Biochemist: The site mixes exposed methionines, phenylalanines and other greasy side chains with charged residues and a polar loop. How does a small helical protein cover the first kind without stranding the second? The target is a GspE N-terminal domain-containing protein from Planctomycetales, named for its link to type II secretion, and the binder has 63 residues.

Target: MYFGMHLVRQGLLTTDDFFALLEQQVASRPPMGALAIETGKLTMKQVFEVLEAQCEETSQMFGEAAVRLGFLSEQDLAVLIYEQARRAMSMTELLVLNGHAEPETAEHWLQQYRDHQGRVTQMTTKSVAEDAASAAVS

Starting binder: PSNLTKEELFNVMADFRRVLKEGGFDSRKEKEEKKERFYEKQKKKLGDEKKAKRVSDVLFALP

Backbone model:
Amino acid sequence: MYFGMHLVRQGLLTTDDFFALLEQQVASRPPMGALAIETGKLTMKQVFEVLEAQCEETSQMFGEAAVRLGFLSEQDLAVLIYEQARRAMSMTELLVLNGHAEPETAEHWLQQYRDHQGRVTQMTTKSVAEDAASAAVS
Amino acid sequence: PSNLTKEELFNVMADFRRVLKEGGFDSRKEKEEKKERFYEKQKKKLGDEKKAKRVSDVLFALP
């Protein structure tokens, strides 16, 4: 998220390209039920029972229902949430996939972002915000 | 075009960061309520229902 915003500020991405990459990132994550089966945390039968419970209680998230039914511990759910997020495509991978950068270029931009972020921690955020506002006006 | 300016993008992201700091995404109902409030706020600020819906949908679906 913040790396992509940095690229927009630098003029390396448009706002439209950034949001399209975010949409692709969301679409790239595995469904929780599929991930739970793959990791051996739930059986196929248990996944269907959780889905059925969600139909009866539509405000409940899959993981909440699985914990309520006793099929997952809170710890197992936390691990699955972490795994789901980790398996989403990175912004760097998406930049390359969509032709915004070669792999080497995307890695270079990521390194520049990390170095800039270190400098921003030592500098006031007010100065950074003013630079972003000036770029947006031009 | 109908696209966000850089200023609009950074304002939208600042508003979303405030929503994240509040917490309360423990249930689908709470998430939907926060999403609806965020959508209405962006609709007023951007003056464009399509833009407000797009930013709300993608941000509230992030992993």

Structural biologist: Every structure and binding effect here is a model's prediction, not an experimental result. At the outset, the binder's first and third helices lie against a hydrophobic patch that includes target Met5, Val8, Phe18, Phe19 and Leu22. Its second helix reaches the loop carrying target Met61.

Biochemist: What happens with T5V?

Structural biologist: It ranks worse. Binder Thr5, in the loop before the first helix, only grazes target Thr15, and valine does the same, so the contacts don't explain the drop. Threonine in such a place often caps a helix with its hydroxyl, which valine cannot do, but that is conjecture.

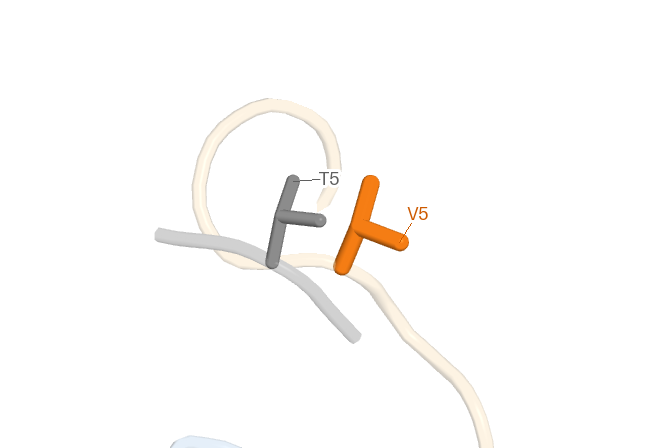
The T5V swap, with no target residue near enough to draw; close-ups show the old side chain in gray, the new in orange and target residues in blue. Dashes in these pictures mark polar contacts in a single prediction; the text counts only contacts that most of the models share.

Biochemist: And next door, L4Q?

Structural biologist: That variant is far inferior by the score. Binder Leu4 rests against target Phe19 while its backbone hydrogen-bonds to target Thr15. With glutamine, the model cannot place the binder reliably. I infer that a polar amide is a poor substitute at this hydrophobic edge.

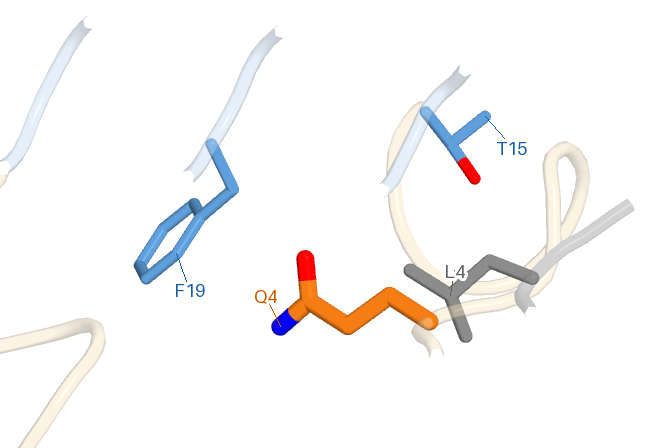
The L4Q swap beside target Thr15 and Phe19.

Biochemist: How does L62I fare, at the end of the third helix?

Structural biologist: It outperforms the start in silico and becomes the best design so far. Binder Leu62 touches target Leu22 and Val26. Isoleucine keeps Leu22, gives up Val26 and gains a backbone hydrogen bond to target Arg29. Elsewhere, binder Met13, Arg17 and Leu59 pick up target Phe18, Tyr2 and Phe19 respectively, while binder Ala61 and Pro63 lose packing. Branching nearer the backbone may let both helices settle more snugly.

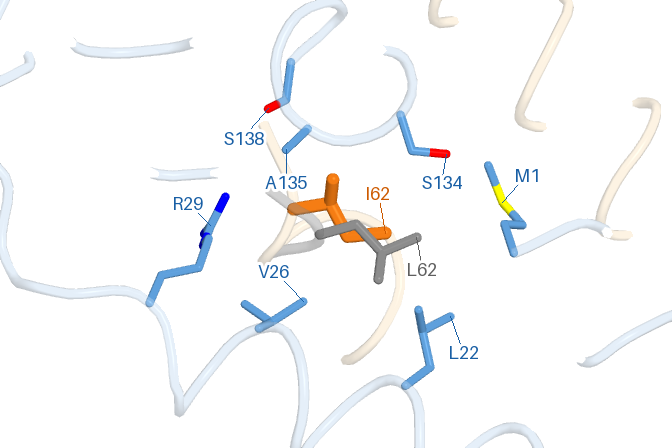
The L62I swap among target residues including Leu22, Val26 and Arg29.

Biochemist: On that background, what about L9I/F10Y/V58A/I62K?

Structural biologist: It ranks far worse, with no dependable binding geometry. All four positions normally supply hydrophobic contact: binder Leu9 to target Val8, Thr15, Phe18 and Phe19, binder Phe10 to target Met5 and Arg9, and binder Val58 and Ile62 around target Leu22. Shrinking one side chain and charging its neighbour could undo that seal, though no single swap can be blamed.

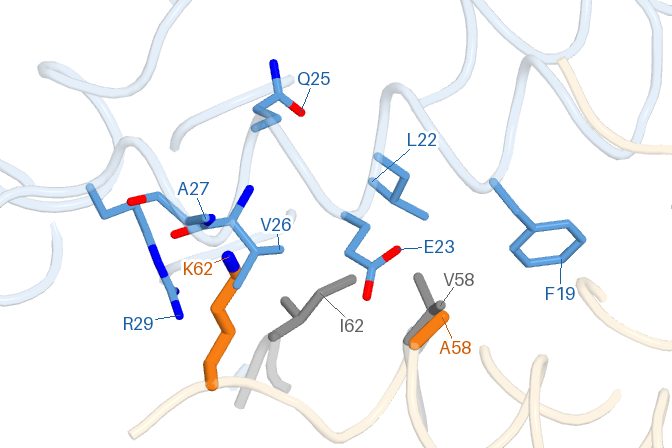
I62K and V58A, with the variant overlaid on the earlier pose, near target Phe19, Leu22, Glu23 and Arg29.

Biochemist: What comes of M13I/V58K/I62L/P63Q?

Structural biologist: The modelled interaction gets much weaker, and the binder's placement is uncertain. Binder Met13 ordinarily meets target Met1, Met5 and Phe18, and binder Val58 lies against target Phe19, Leu22 and Glu23. Lysine might seem a partner for that glutamate, but it also brings charge to two nonpolar side chains. The other swaps, including the return to Leu62, leave the cause open.

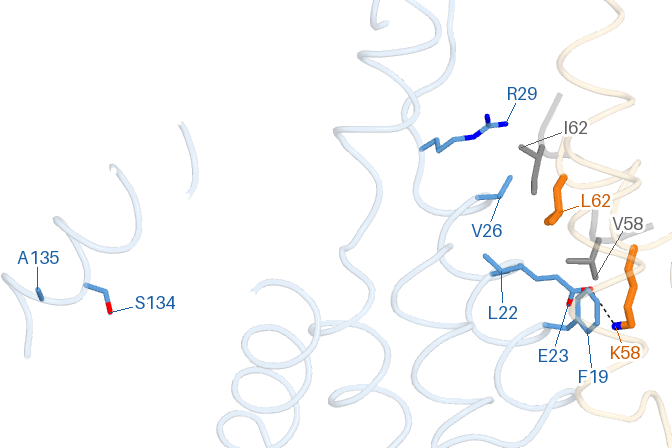
I62L and V58K near target Phe19, Leu22, Glu23, Val26 and Arg29.

Biochemist: What does L4Q do now that the binder carries Ile62?

Structural biologist: It underperforms badly in silico. Binder Leu4 here nestles against both Thr15 and Phe19 of the target, and glutamine again leaves no trustworthy arrangement. The same result on two backgrounds strengthens the case for a nonpolar side chain.

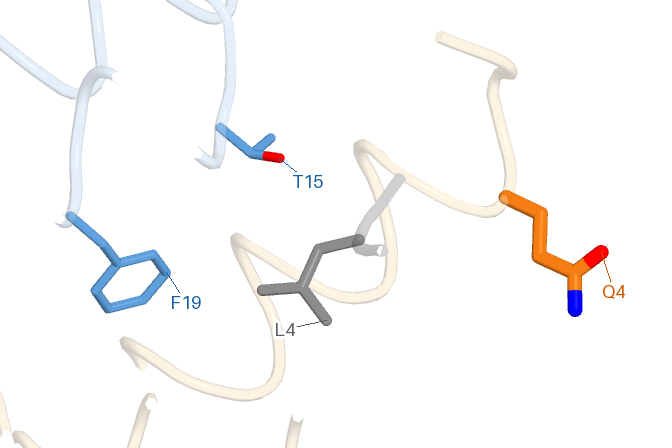
L4Q overlaid on the earlier design's pose, with target Thr15 and Phe19.

Biochemist: And I62A?

Structural biologist: It is inferior by the score, by a wide margin. Alanine loses both the contact with target Leu22 and the backbone hydrogen bond to target Arg29, which it merely brushes. Binder Met13 also leaves target Phe18, although binder Lys6 regains a hydrogen bond to the backbone of target Val8. The bulk of isoleucine probably holds this helix end where its backbone can bond.

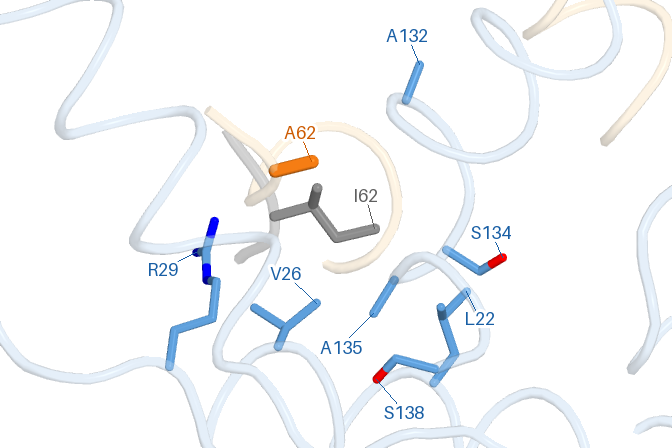
The I62A swap near target residues including Leu22, Val26 and Arg29.

Biochemist: Where does K6L/V55I/V58L/L59Y land?

Structural biologist: It ranks far worse, and no convincing complex emerges. Binder Lys6 lies against target Val8, while binder Val55, Val58 and Leu59 all gather around target Phe19. Enlarging those three together may crowd the ring, but their effects cannot be separated from each other or from K6L.

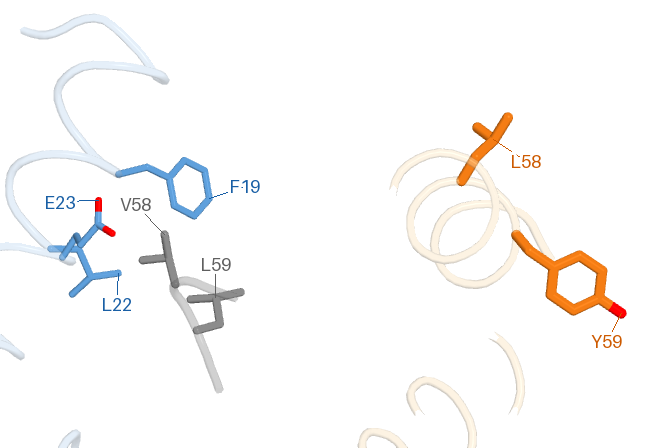
V58L and L59Y overlaid on the earlier pose, beside target Phe19, Leu22 and Glu23.

Biochemist: What about P63I, at the binder's C-terminus?

Structural biologist: The modelled interaction gets weaker. Neither proline nor isoleucine holds a persistent contact with the target. Binder Ala61 recovers target Val26 and binder Arg17 loses target Tyr2, an exchange that doesn't clearly explain the result. Pro63 stays.

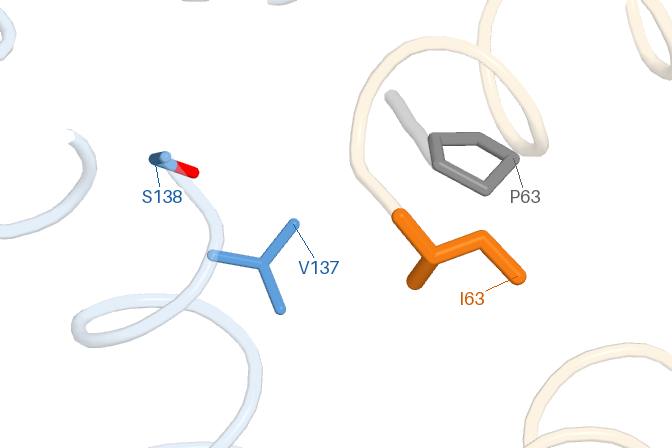
The P63I swap near target Val137 and Ser138.

Biochemist: How about D26I, in the loop before the second helix?

Structural biologist: That is superior by the score, so Ile26 joins Ile62 in the best design so far. Binder Asp26 only skims target Met61 and Glu64, whereas isoleucine leans against Glu64. Removing a negative charge near a glutamate plausibly relieves repulsion, and isoleucine can cover the side chain's nonpolar stem. Meanwhile, target Met1 switches partners from binder Met13 to binder Phe10.

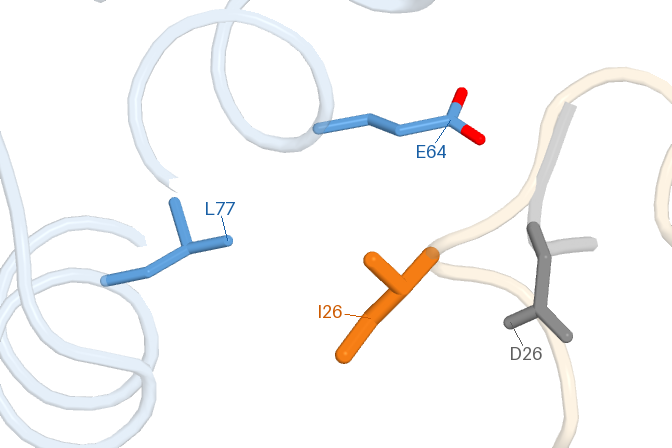
The D26I swap with target Glu64 and Leu77.

Biochemist: What does L9F do?

Structural biologist: It underperforms in silico. The ring keeps leucine's partners, target Val8, Thr15, Phe18 and Phe19, and adds target Met5. Its neighbours rearrange, though. Binder Leu4 loses packing with target Thr15 and binder Lys6 with target Val8, while other contacts appear, including a hydrogen bond from binder Asn3 to the backbone of target Asp16. On this background, the extra reach may not repay the disturbance.

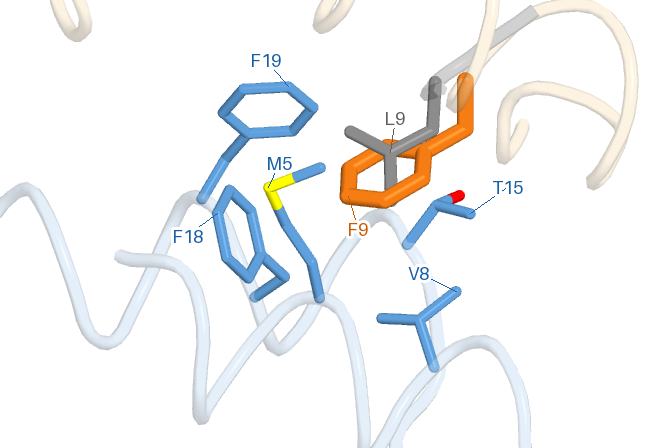
The L9F swap among target Met5, Val8, Thr15, Phe18 and Phe19.

Biochemist: And K6Y, near the start of the first helix?

Structural biologist: The modelled interaction gets far weaker. Tyrosine trades lysine's contact with target Val8 for target Met5 and Arg9. Binder Phe10 then loses target Met1 and Arg9, and binder Met13 loses target Phe18. The new ring seems to compete with Phe10 and unsettle the helix, where flexible lysine fits alongside it.

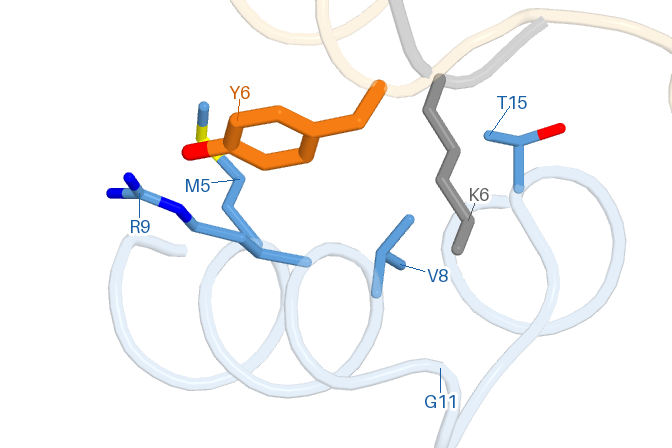
The K6Y swap near target Met5, Val8, Arg9, Gly11 and Thr15.

Biochemist: In the second helix, what about K31P?

Structural biologist: It ranks much worse, and the model finds no reliable docking. Binder Lys31 lies against target Met61. Proline lacks both that long side chain and the backbone NH used in helical hydrogen bonds, so it could cost the contact and distort the helix at once.

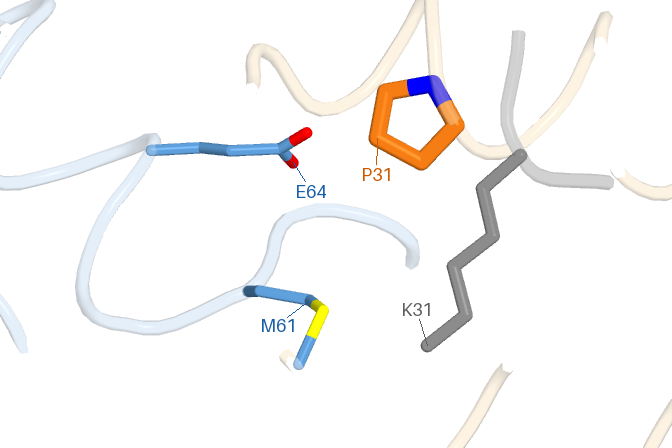
The K31P swap with target Met61 and Glu64.

Biochemist: How does L4H/L20I/I26T/V58Y come out?

Structural biologist: Far inferior by the score, with the binder's position unresolved. Binder Leu20 hardly reaches target Ala135, but the other swaps replace Leu4 beside target Thr15, Ile26 beside target Glu64 and Val58 beside target Phe19, Leu22 and Glu23. Added polarity or the bulk of tyrosine could be responsible, and this variant cannot tell them apart.

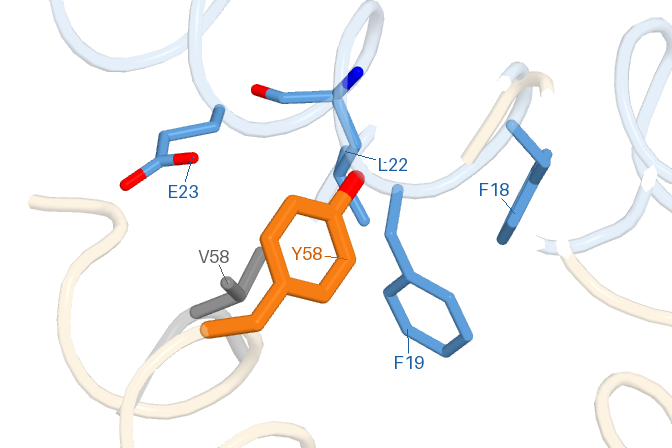
V58Y overlaid on the earlier pose, near target Phe18, Phe19, Leu22 and Glu23.

Biochemist: And R28Y?

Structural biologist: It underperforms heavily in silico, with no credible pose. In the best design so far, binder Arg28 hydrogen-bonds to the backbone of target Thr58, Ser59 and Gln60, lies along that loop as far as Met61, and bonds through its own backbone to target Glu64. A guanidinium can donate to several carbonyls at once, which tyrosine's lone hydroxyl presumably cannot match.

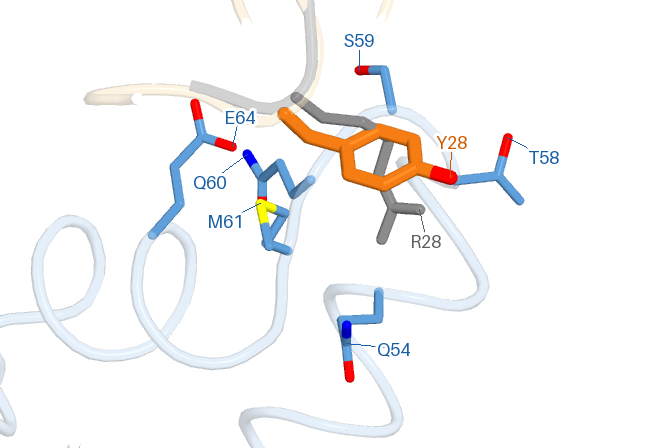
R28Y overlaid on the earlier pose, with target Gln54, Thr58, Ser59, Gln60, Met61 and Glu64.

Biochemist: What happens with M13L/R28K/R54K/I62E?

Structural biologist: The modelled interaction gets much weaker, and the binder shifts. Its Lys28 still bonds to target Thr58 and Glu64, but loses the hydrogen bonds to Ser59 and Gln60. Binder Glu62 abandons target Leu22 and scarcely meets target Arg29. At binder position 54, the salt bridge moves from target Asp16 to Glu23, and binder Leu13 exchanges target Tyr2 for Met1 and Leu22. The losses at 28 and 62 echo the single swaps there, although neither is isolated here.

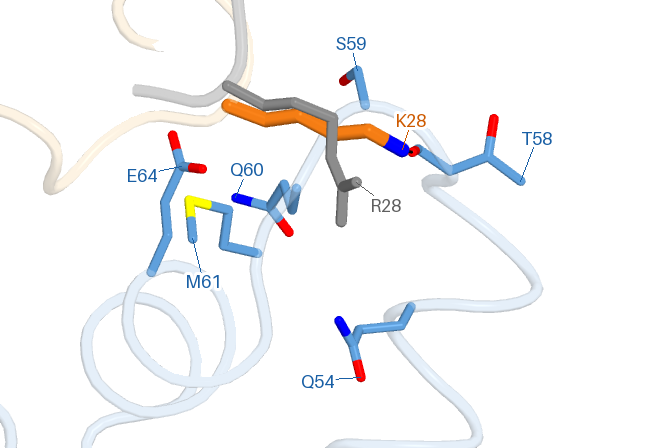
The R28K swap with target Gln54, Thr58, Ser59, Gln60, Met61 and Glu64.

Biochemist: And P1S/L9F/R17F/V58I?

Structural biologist: It ranks better, and all four swaps are kept. Binder Phe17, in the first helix, covers target Met1, Tyr2 and Met5, where arginine only brushed the first two. Binder Phe9 again adds target Met5, Ile58 keeps valine's partners, and Ser1, like proline, stays clear of the target. Binder Asn3 gains hydrogen bonds to target Thr15 and Asp16, while a few packing contacts lapse, including binder Lys6 with target Val8. Aromatic rings suit methionine's polarizable sulfur, so Phe17 is a plausible contributor, but no swap can claim the credit. L9F ranks worse alone, so it either depends on its companions or is carried by them.

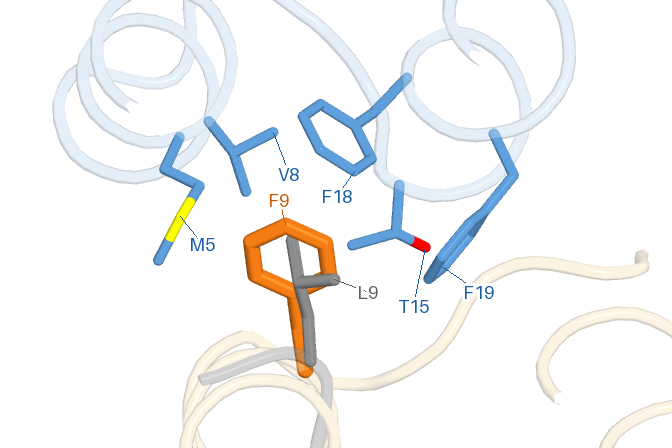
The L9F swap in this variant, among target Met5, Val8, Thr15, Phe18 and Phe19.

Biochemist: Which design is best overall?

Structural biologist: That one, which differs from the start by P1S/L9F/R17F/D26I/V58I/L62I. It ranks far better than the starting binder, and its interface is predicted with confidence.

Final binder: SSNLTKEEFFNVMADFFRVLKEGGFISRKEKEEKKERFYEKQKKKLGDEKKAKRVSDILFAIP

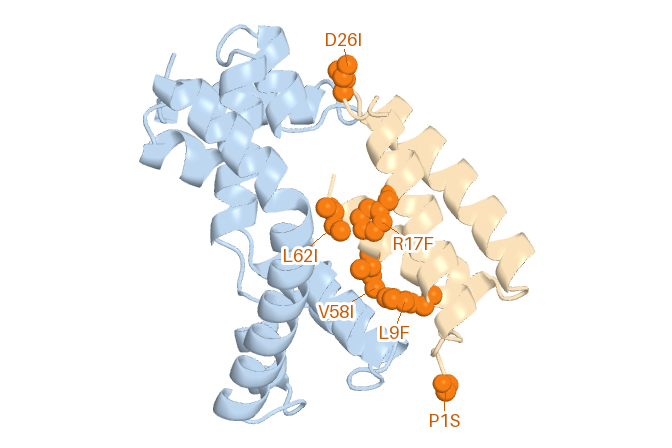
The whole final complex, with the target in pale blue, the binder in pale orange and side chains that differ from the start as orange spheres.

Biochemist: So what does this target want from a binder?

Structural biologist: The predictions favor a hydrophobic face with polar anchors at its edges. The binder's Phe9, Phe10, Met13 and Phe17 cover the patch around target Met5 and Phe18, though Phe9 is supported only in combination. Its Val55, Ile58, Leu59 and Ile62 present medium-sized aliphatic side chains to target Phe19 and Leu22, with isoleucine preferred to leucine or alanine at 62. Leucine suits binder position 4. Isoleucine is favored over aspartate at 26, although it makes no firm contact in the final model.

For the anchors, the predictions favor binder Arg28 against the backbone of the target's Thr58 to Gln60 loop. The final model also has binder Asn3 and Arg54 engaging target Asp16, and the binder's backbone at 61 and 62 bonding to target Arg29. In the binder, avoid glutamine at 4, tyrosine at 6 or 28 and proline at 31, and keep Thr5 and Pro63 despite their scant contact. Charge at 58 or 62 and crowding around target Phe19 also look unfavorable, though that evidence comes only from combined swaps.